# Recognition of a dynein light chain by a minibinder

The target was a dynein light chain from Strongyloidea nematodes. Its site was a face of β-sheet, with adjoining loops, that presented aromatic and aliphatic side chains among polar ones. The binder, a 65-residue miniprotein, met this face mainly through its first helix and second strand.

Target sequence: MSVSVATCRDSDLARFMNNAMASYIHDMGALSKSVLDQIVAYRKPGTWLVHAEIISGRAQGRDWQTTTNGDIFTGRSSYGCFYHDMQTYVLVLRLY

Starting binder: NVLELEIGGYIFPIPVPEDKEFAKSILYSLQDFIKEYVKEKGKATKELLKEIDEQFKKAIIEVEN

The predicted pose of the binder on its target:
Amino acid sequence: MSVSVATCRDSDLARFMNNAMASYIHDMGALSKSVLDQIVAYRKPGTWLVHAEIISGRAQGRDWQTTTNGDIFTGRSSYGCFYHDMQTYVLVLRLY
Amino acid sequence: NVLELEIGGYIFPIPVPEDKEFAKSILYSLQDFIKEYVKEKGKATKELLKEIDEQFKKAIIEVEN
Repeated sequence: MSVSVATCRDSDLARFMNNAMASYIHDMGALSKSVLDQIVAYRKPGTWLVHAEIISGRAQGRDWQTTTNGDIFTGRSSYGCFYHDMQTYVLVLRLY
Repeated sequence: NVLELEIGGYIFPIPVPEDKEFAKSILYSLQDFIKEYVKEKGKATKELLKEIDEQFKKAIIEVEN
């Protein structure tokens, strides 16, 4: 995939990521928090980790945030959704 | 491409872009996060911190190859 890549079979998570990117594409702290807040507000079961990062240009590796709503060492991890383009990376990982 | 890191007996599946520099940026950031996480939770031991470093080093090498 040449311009953007998304692997997300959960329509709620896809919507949450799209909403967050539309509002906070220049603020990975706000972006990651927005995705997690939407997950919690919609009461999706499980414990989650969201990582958002600018992966190119002058901000590469300098604007990123990971946030969780629980302990990362308590269960079986699986990714729920993954998005990136040439600039932005978003991972939604189900921890438990 | 999904990299699987085993830390503390738990497996973390990390999908990465094919671009090597993009992938490495994500791995460094997650390494920093997990190391700070275990310190903040009072779970950091020399053995766990070394395991984290070794797993991310292995993942970086895999990305570069």

All structures and effects on binding were computed, and none was measured. Each mutant was made from, and compared with, the best design up to that point, called the reference. Replacements always refer to the binder.

## The helix against the sheet

In mutant Glu21Gln + Phe33Thr, predicted target binding was greatly diminished. Binder Glu21 had only grazed target Gln60, whereas Phe33 had rested on target Trp64 and Thr66. The mutant could not be placed reliably on the target. A small, polar threonine would cover little of a tryptophan ring, a plausible cause, although neither replacement was tried alone.

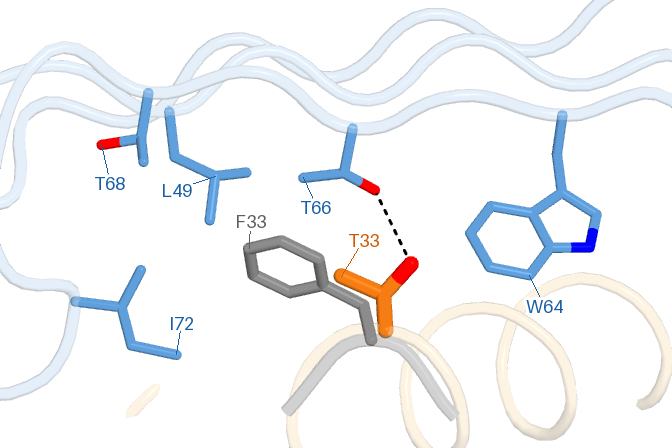
Phe33Thr near target Trp64 and Thr66, with the old side chain in gray, the new one in orange and target residues in blue. Dashes in these pictures mark polar contacts in a single prediction; the discussion ignores those that don't recur across predictions.

For variant Leu30Phe + Tyr37Phe, computed affinity was much lower than for the reference. Binder Phe30 kept the leucine's contact with target His51 and also reached Leu91. Tyr37 had hydrogen-bonded to target Asp71 and the Ile72 backbone while lying against Ile72 and Phe73. Phenylalanine, lacking the hydroxyl, lost these bonds and lay against target Thr68, Asp71 and Ile72. The added packing apparently did not compensate.

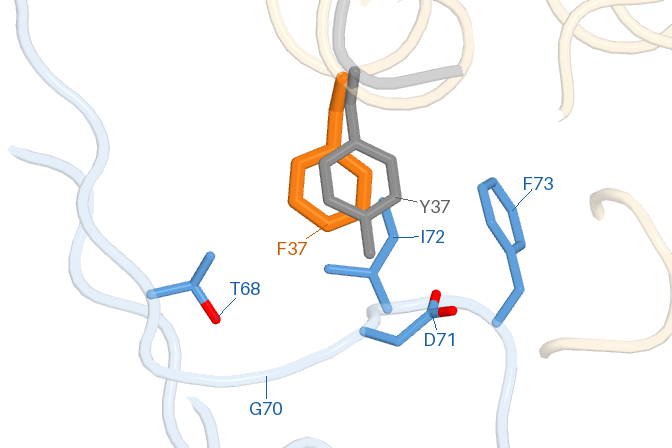
Tyr37Phe beside target Thr68, Asp71, Ile72 and Phe73.

Ile26Met + Tyr37Trp, compared with the reference, was predicted to reduce affinity sharply. No dependable binding mode emerged. Binder Ile26 had nestled against target Ile55 and Tyr89, where a longer, more flexible methionine may fit poorly. Tryptophan, like phenylalanine, could not supply the hydroxyl of Tyr37.

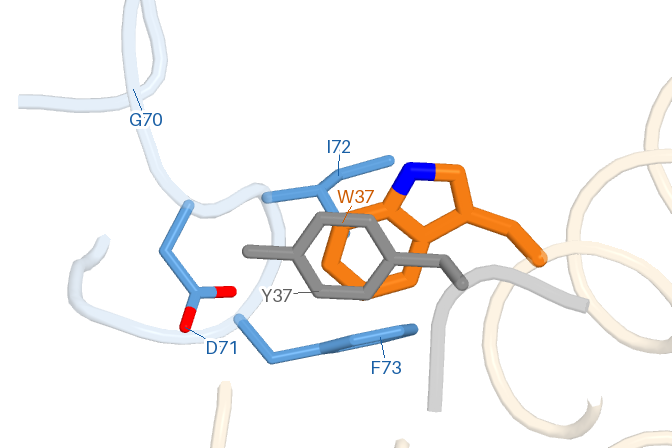
Tyr37Trp beside target Asp71, Ile72 and Phe73.

Mutant Glu21Arg + Phe22Leu showed greatly diminished binding in the model. Binder Arg21 gained a hydrogen bond to target Gln60. Phe22, however, had covered target Ile55, Ser56 and Met86, and leucine reached only Ile55. Binder Ile26 also lost touch with target Ile55, and Pro17 with target Tyr89, suggesting a general loosening at this end of the helix.

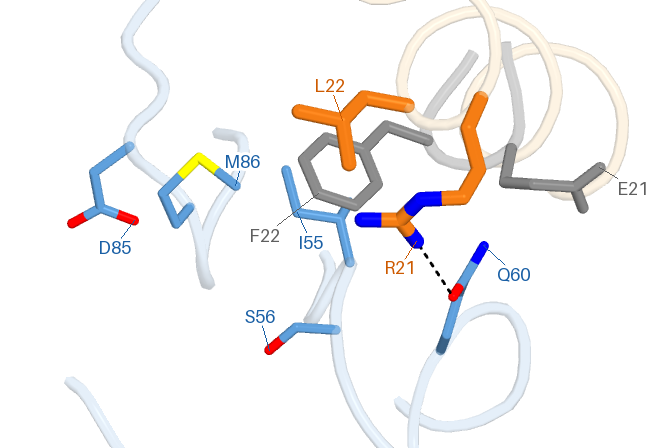
Phe22Leu + Glu21Arg near target Ile55, Ser56, Gln60 and Met86.

## The second strand and its neighbors

Variant Tyr10Glu + Pro15Leu had a far lower predicted affinity than the reference. Binder Tyr10 had lain along target Phe73, Thr74 and Gly75, hydrogen-bonding to the Phe73 backbone. Pro15 had sat against target Tyr79, Phe82 and Leu91, with a backbone hydrogen bond to Tyr89. The mutant's position was uncertain. Backbone carbonyls in the target loop could have repelled glutamate, or leucine could have crowded the sheet.

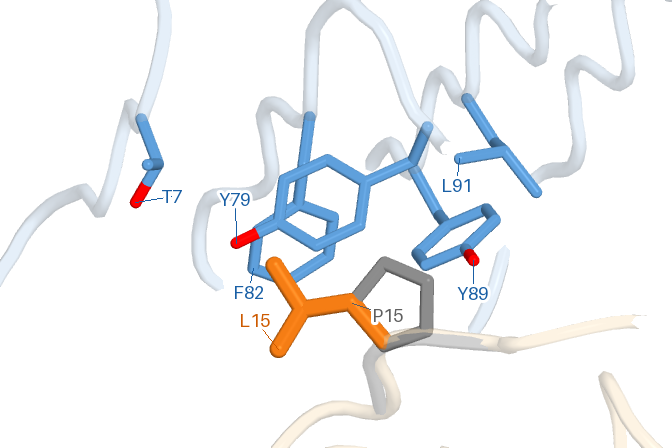
Pro15Leu, laid onto the earlier design's pose, near target Tyr79, Phe82, Tyr89 and Leu91.

Pro15Gly + Phe22Met was predicted to enhance affinity, and this mutant became the reference. Binder Gly15 gave up the proline's packing but retained the backbone hydrogen bond to target Tyr89. Met22 held target Ile55 and Met86, though not Ser56. Since contacts were lost, they did not readily explain the gain. Glycine may have let the strand settle, or methionine may have adapted better to its nonpolar neighbors.

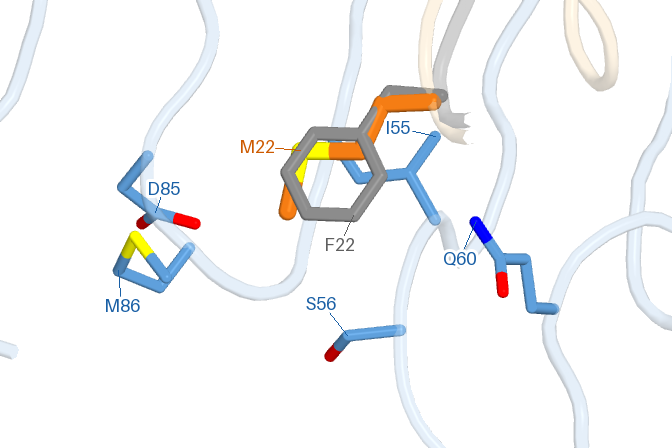
Phe22Met near target Ile55, Ser56 and Met86.

In mutant Val2Ala + Phe33His, modelled binding was greatly diminished. The slight contact of binder Val2 with target Phe82 disappeared. His33 stayed on target Trp64, exchanged Thr66 for His51, and hydrogen-bonded to Glu53 and Trp64. Meanwhile binder Ser25 lost its hydrogen bonds to target Glu53 and the Gly61 backbone, and Ser29 lost its bond to Trp64. The polar ring seemed to disrupt an existing network by competing for its partners.

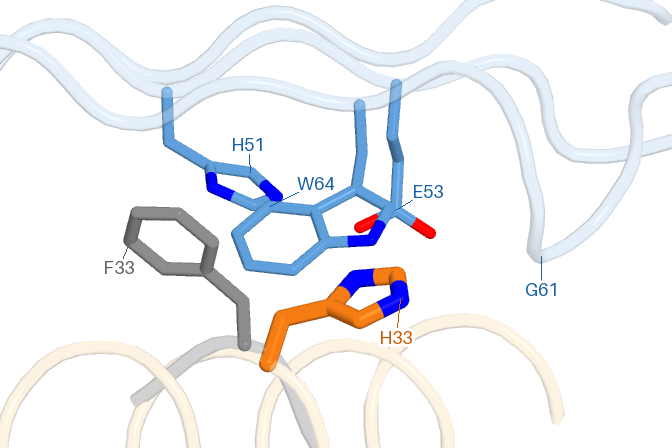
Phe33His near target His51, Glu53, Gly61 and Trp64, with the old binder laid onto the new pose.

For variant Phe12Leu + Lys43Glu, expected affinity was much lower than for the reference. Binder Phe12 had packed against target Phe73, whereas leucine merely brushed Ser78 and Leu95. Reversing the charge at binder position 43 broke its salt bridge to target Asp71, although binder Lys41 took up that pairing. With this substitute in place, the lost aromatic contact may have mattered as much as the charge.

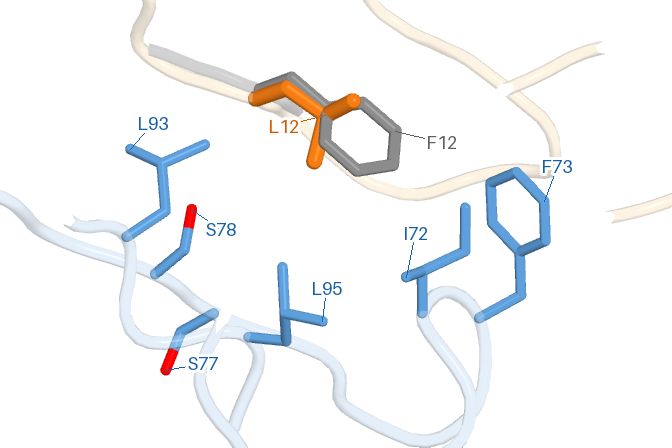
Phe12Leu near target Phe73, Ser78 and Leu95.

Val16Tyr + Glu21Gln was predicted to reduce affinity substantially. Binder Val16 had skimmed target Phe82, tyrosine only skimmed His84, and Gln21 made no lasting contact. Elsewhere, binder Tyr10 shifted its contacts, Pro13 left target Leu93, and Gly15 lost its backbone bond to target Tyr89. The bulky tyrosine may have displaced the adjoining strand.

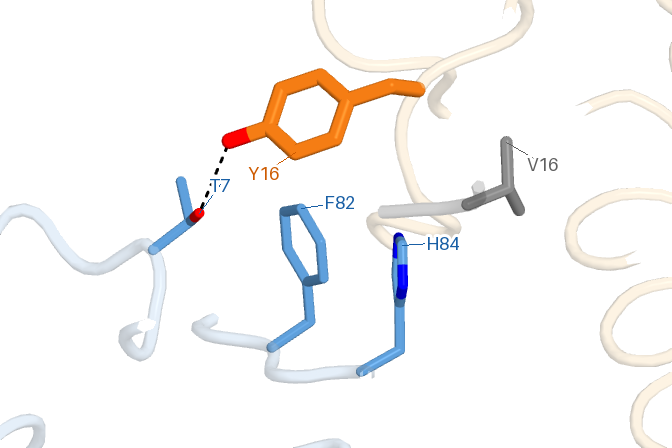
Val16Tyr near target Phe82 and His84, with the old binder laid onto the new pose.

Mutant Tyr10Asn + Phe12Ser showed diminished computed binding. Binder Asn10 preserved a hydrogen bond to the target Gly75 backbone, but lost the one to Phe73 and the tyrosine's packing from Phe73 to Arg76. Ser12 likewise left target Phe73 and scarcely met Ser77 and Leu93. Both side chains were probably too short to cover the loop.

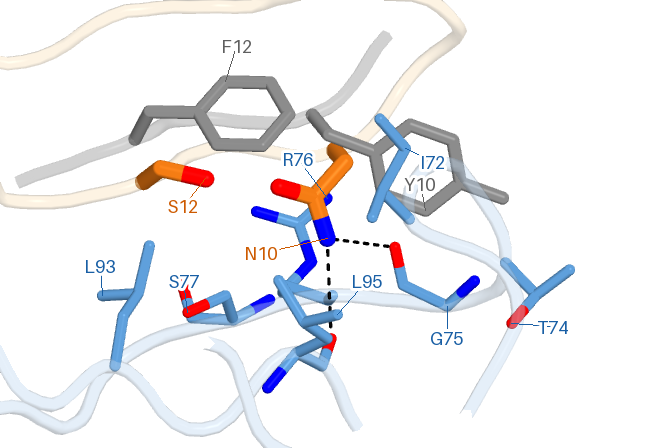
Tyr10Asn + Phe12Ser near target Thr74, Gly75, Arg76, Ser77 and Leu93.

Variant Ile14Met + Ile26Met had a far lower modelled affinity than the reference. Binder Ile14 had lightly touched target Tyr89 and Leu91, and Ile26 had bridged target Ile55 and Tyr89. No trustworthy complex was obtained. Compact, β-branched isoleucines may have held the strand and helix in shape better than methionines could.

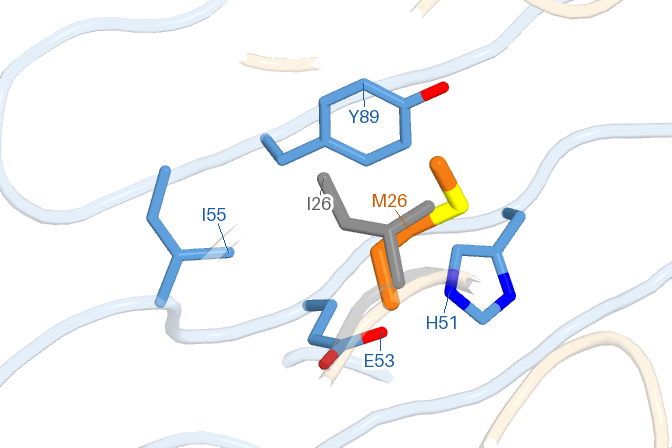
Ile26Met, laid onto the earlier design's pose, near target Ile55 and Tyr89.

## The first turns of the helix

Met22Glu + Ser29Asn was predicted to reduce affinity sharply, and no clear pose was found. Glutamate introduced a charge where binder Met22 had met the nonpolar target Ile55 and Met86. Binder Ser29 had fitted against target Trp64 and hydrogen-bonded to it and to Glu53, an arrangement that the larger asparagine might not reproduce.

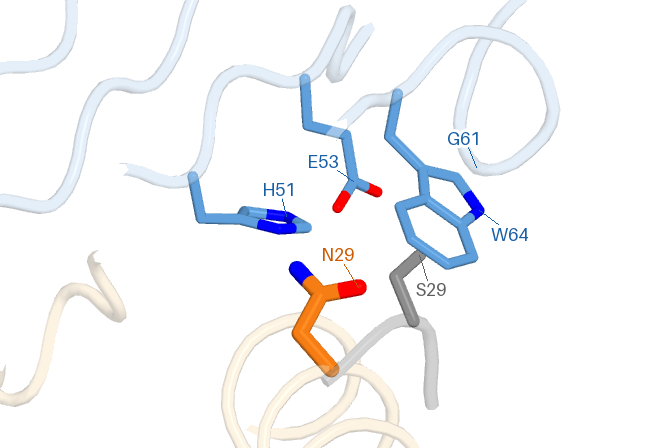
Ser29Asn, laid onto the earlier design's pose, near target Glu53 and Trp64.

In mutant Met22Leu + Ile26Met, predicted binding was greatly diminished. The mutant found no well-defined seat. Both original residues had leaned on target Ile55, with Met22 also on Met86 and Ile26 on Tyr89. Because the replacements were also nonpolar, shape was a likelier problem than polarity.

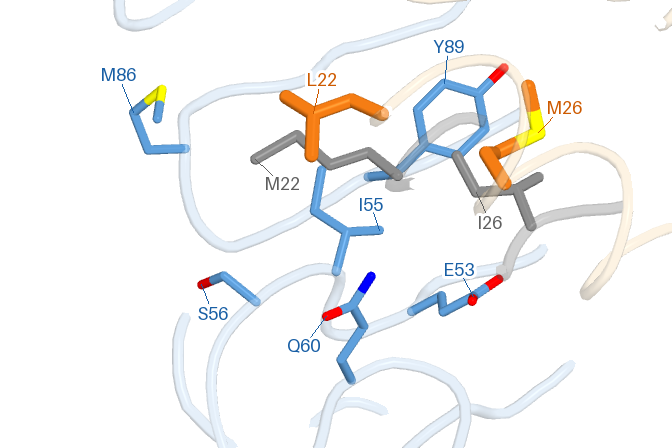
Met22Leu + Ile26Met near target Ile55, Met86 and Tyr89.

For variant Glu21Met + Met22Ile, computed affinity was similar to that of the reference, which was retained. Binder Met21, like the glutamate, only grazed target Gln60. Ile22 kept target Ile55 but not Met86, and Ser25 lost its bond to the target Gly61 backbone. The Met86 contact thus appeared dispensable, so its loss alone could hardly account for the leucine mutants.

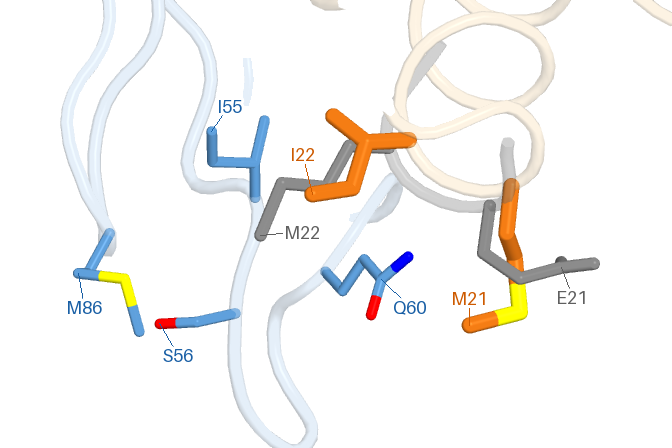
Met22Ile + Glu21Met near target Ile55, Gln60 and Met86.

Met22Leu + Leu30Tyr was predicted to reduce affinity greatly, and its placement was unreliable. Leucine again displaced the methionine that had lain on target Ile55 and Met86, while tyrosine added bulk where binder Leu30 had met target His51. As with Phe30, the ring may have been too large, but its effect could not be separated from that of Leu22.

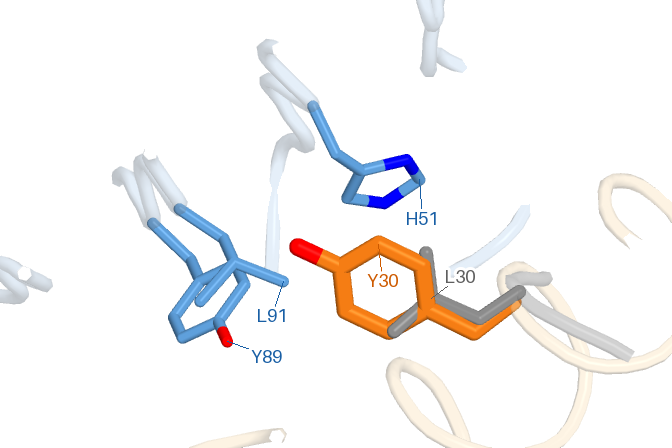
Leu30Tyr, laid onto the earlier design's pose, near target His51, Tyr89 and Leu91.

## Around the target's Phe73 loop

Mutant Ile11Lys + Ile34Val showed enhanced binding in the model and became the reference. Binder Lys11 brushed target Ser77, as the isoleucine had, and also Ser78. Val34 maintained the packing against target Ile72 with a smaller side chain. These minor changes in contact did not explain the improvement.

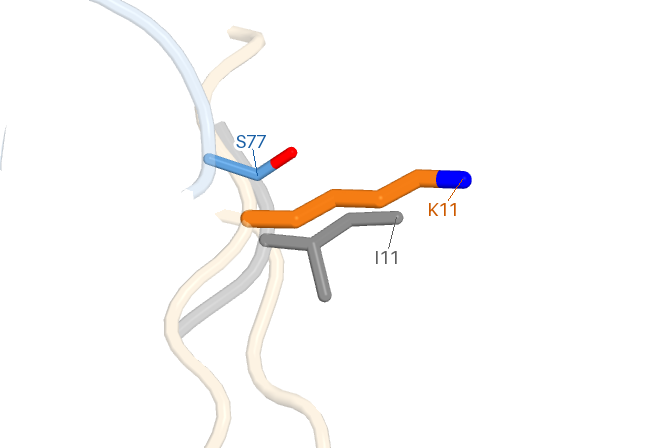
Ile11Lys beside target Ser77.

Variant Tyr10Lys + Lys11Ile had a higher predicted affinity than the reference and replaced it. Binder Lys10 exchanged the tyrosine's hydrogen bond to the target Phe73 backbone for bonds to the backbones of Ile72, Thr74 and Leu95, and extended its packing to run from Phe73 to Ser78. A flexible chain ending in an ammonium group is well suited to reaching clustered carbonyls. The restored Ile11, in place of lysine's glancing contacts, paired backbone to backbone with target Arg76 and Ser78. Earlier designs with Ile11 had lacked that pairing, which suggested that Lys10 helped draw the strand in.

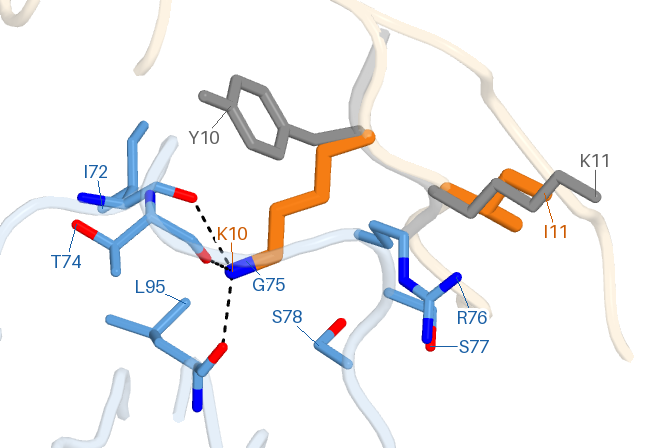
Tyr10Lys + Lys11Ile near target Ile72, Thr74, Arg76, Ser78 and Leu95.

Met22His + Val38Trp was predicted to reduce affinity sharply. The complex could not be modelled with confidence. Histidine brought a polar ring to target Ile55 and Met86, and tryptophan far exceeded the size of binder Val38, which had rested on target Phe73. Either mismatch could have been responsible.

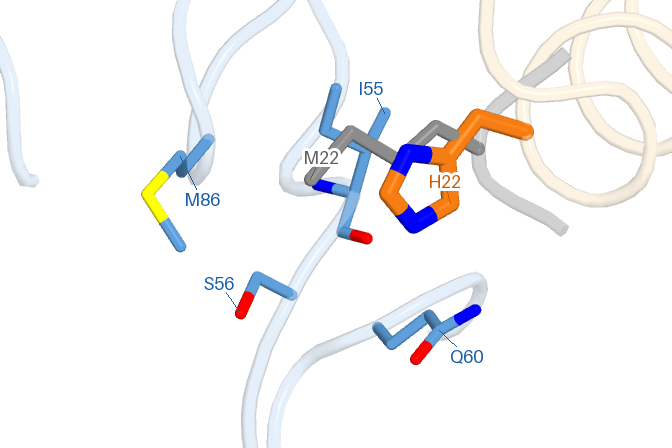
Met22His near target Ile55 and Met86.

## What the target asked of a binder

The best design overall carried Tyr10Lys + Pro15Gly + Phe22Met + Ile34Val. Its interface was confidently modelled, and its predicted binding was far better than that of the starting design.

Final binder: NVLELEIGGKIFPIGVPEDKEMAKSILYSLQDFVKEYVKEKGKATKELLKEIDEQFKKAIIEVEN

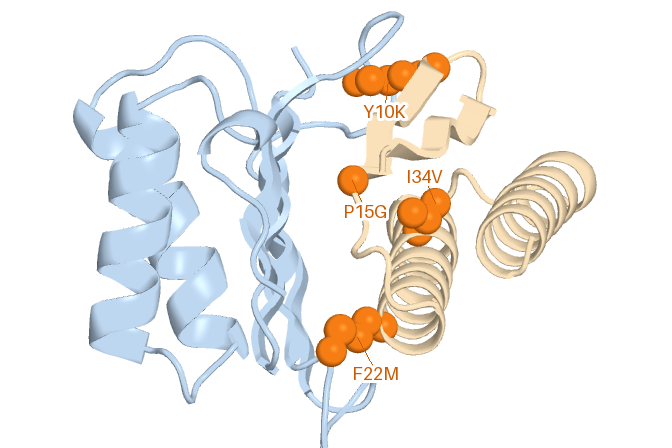
The final complex, with the target in pale blue, the binder in pale orange and side chains differing from the start as orange spheres.

Because replacements came in pairs, preferences at single positions remained inferences. On the binder's strand, the predictions favored a long hydrogen-bond donor, Lys10, for the backbone of the target loop, and aromatic Phe12 against target Phe73. They also favored backbone bonds from Ile11 to target Arg76 and Ser78, and from the small Gly15 to target Tyr89.

On the binder's helix, they favored nonpolar methionine or isoleucine at position 22 and compact Ile26 against target Ile55, small Ser25 and Ser29 bonded to target Glu53, and Phe33 on target Trp64. Modest aliphatic side chains suited positions 30, 34 and 38, while the Tyr37 hydroxyl and the Lys43 charge complemented target Asp71.

The predictions disfavored mutants with polar residues at binder positions 22 or 33, leucine at 15 or 22, methionine at 26, or acids at 10 or 43. The same held for large rings at 16, 30 or 38, and for loss of the Phe12 ring or the Tyr37 hydroxyl.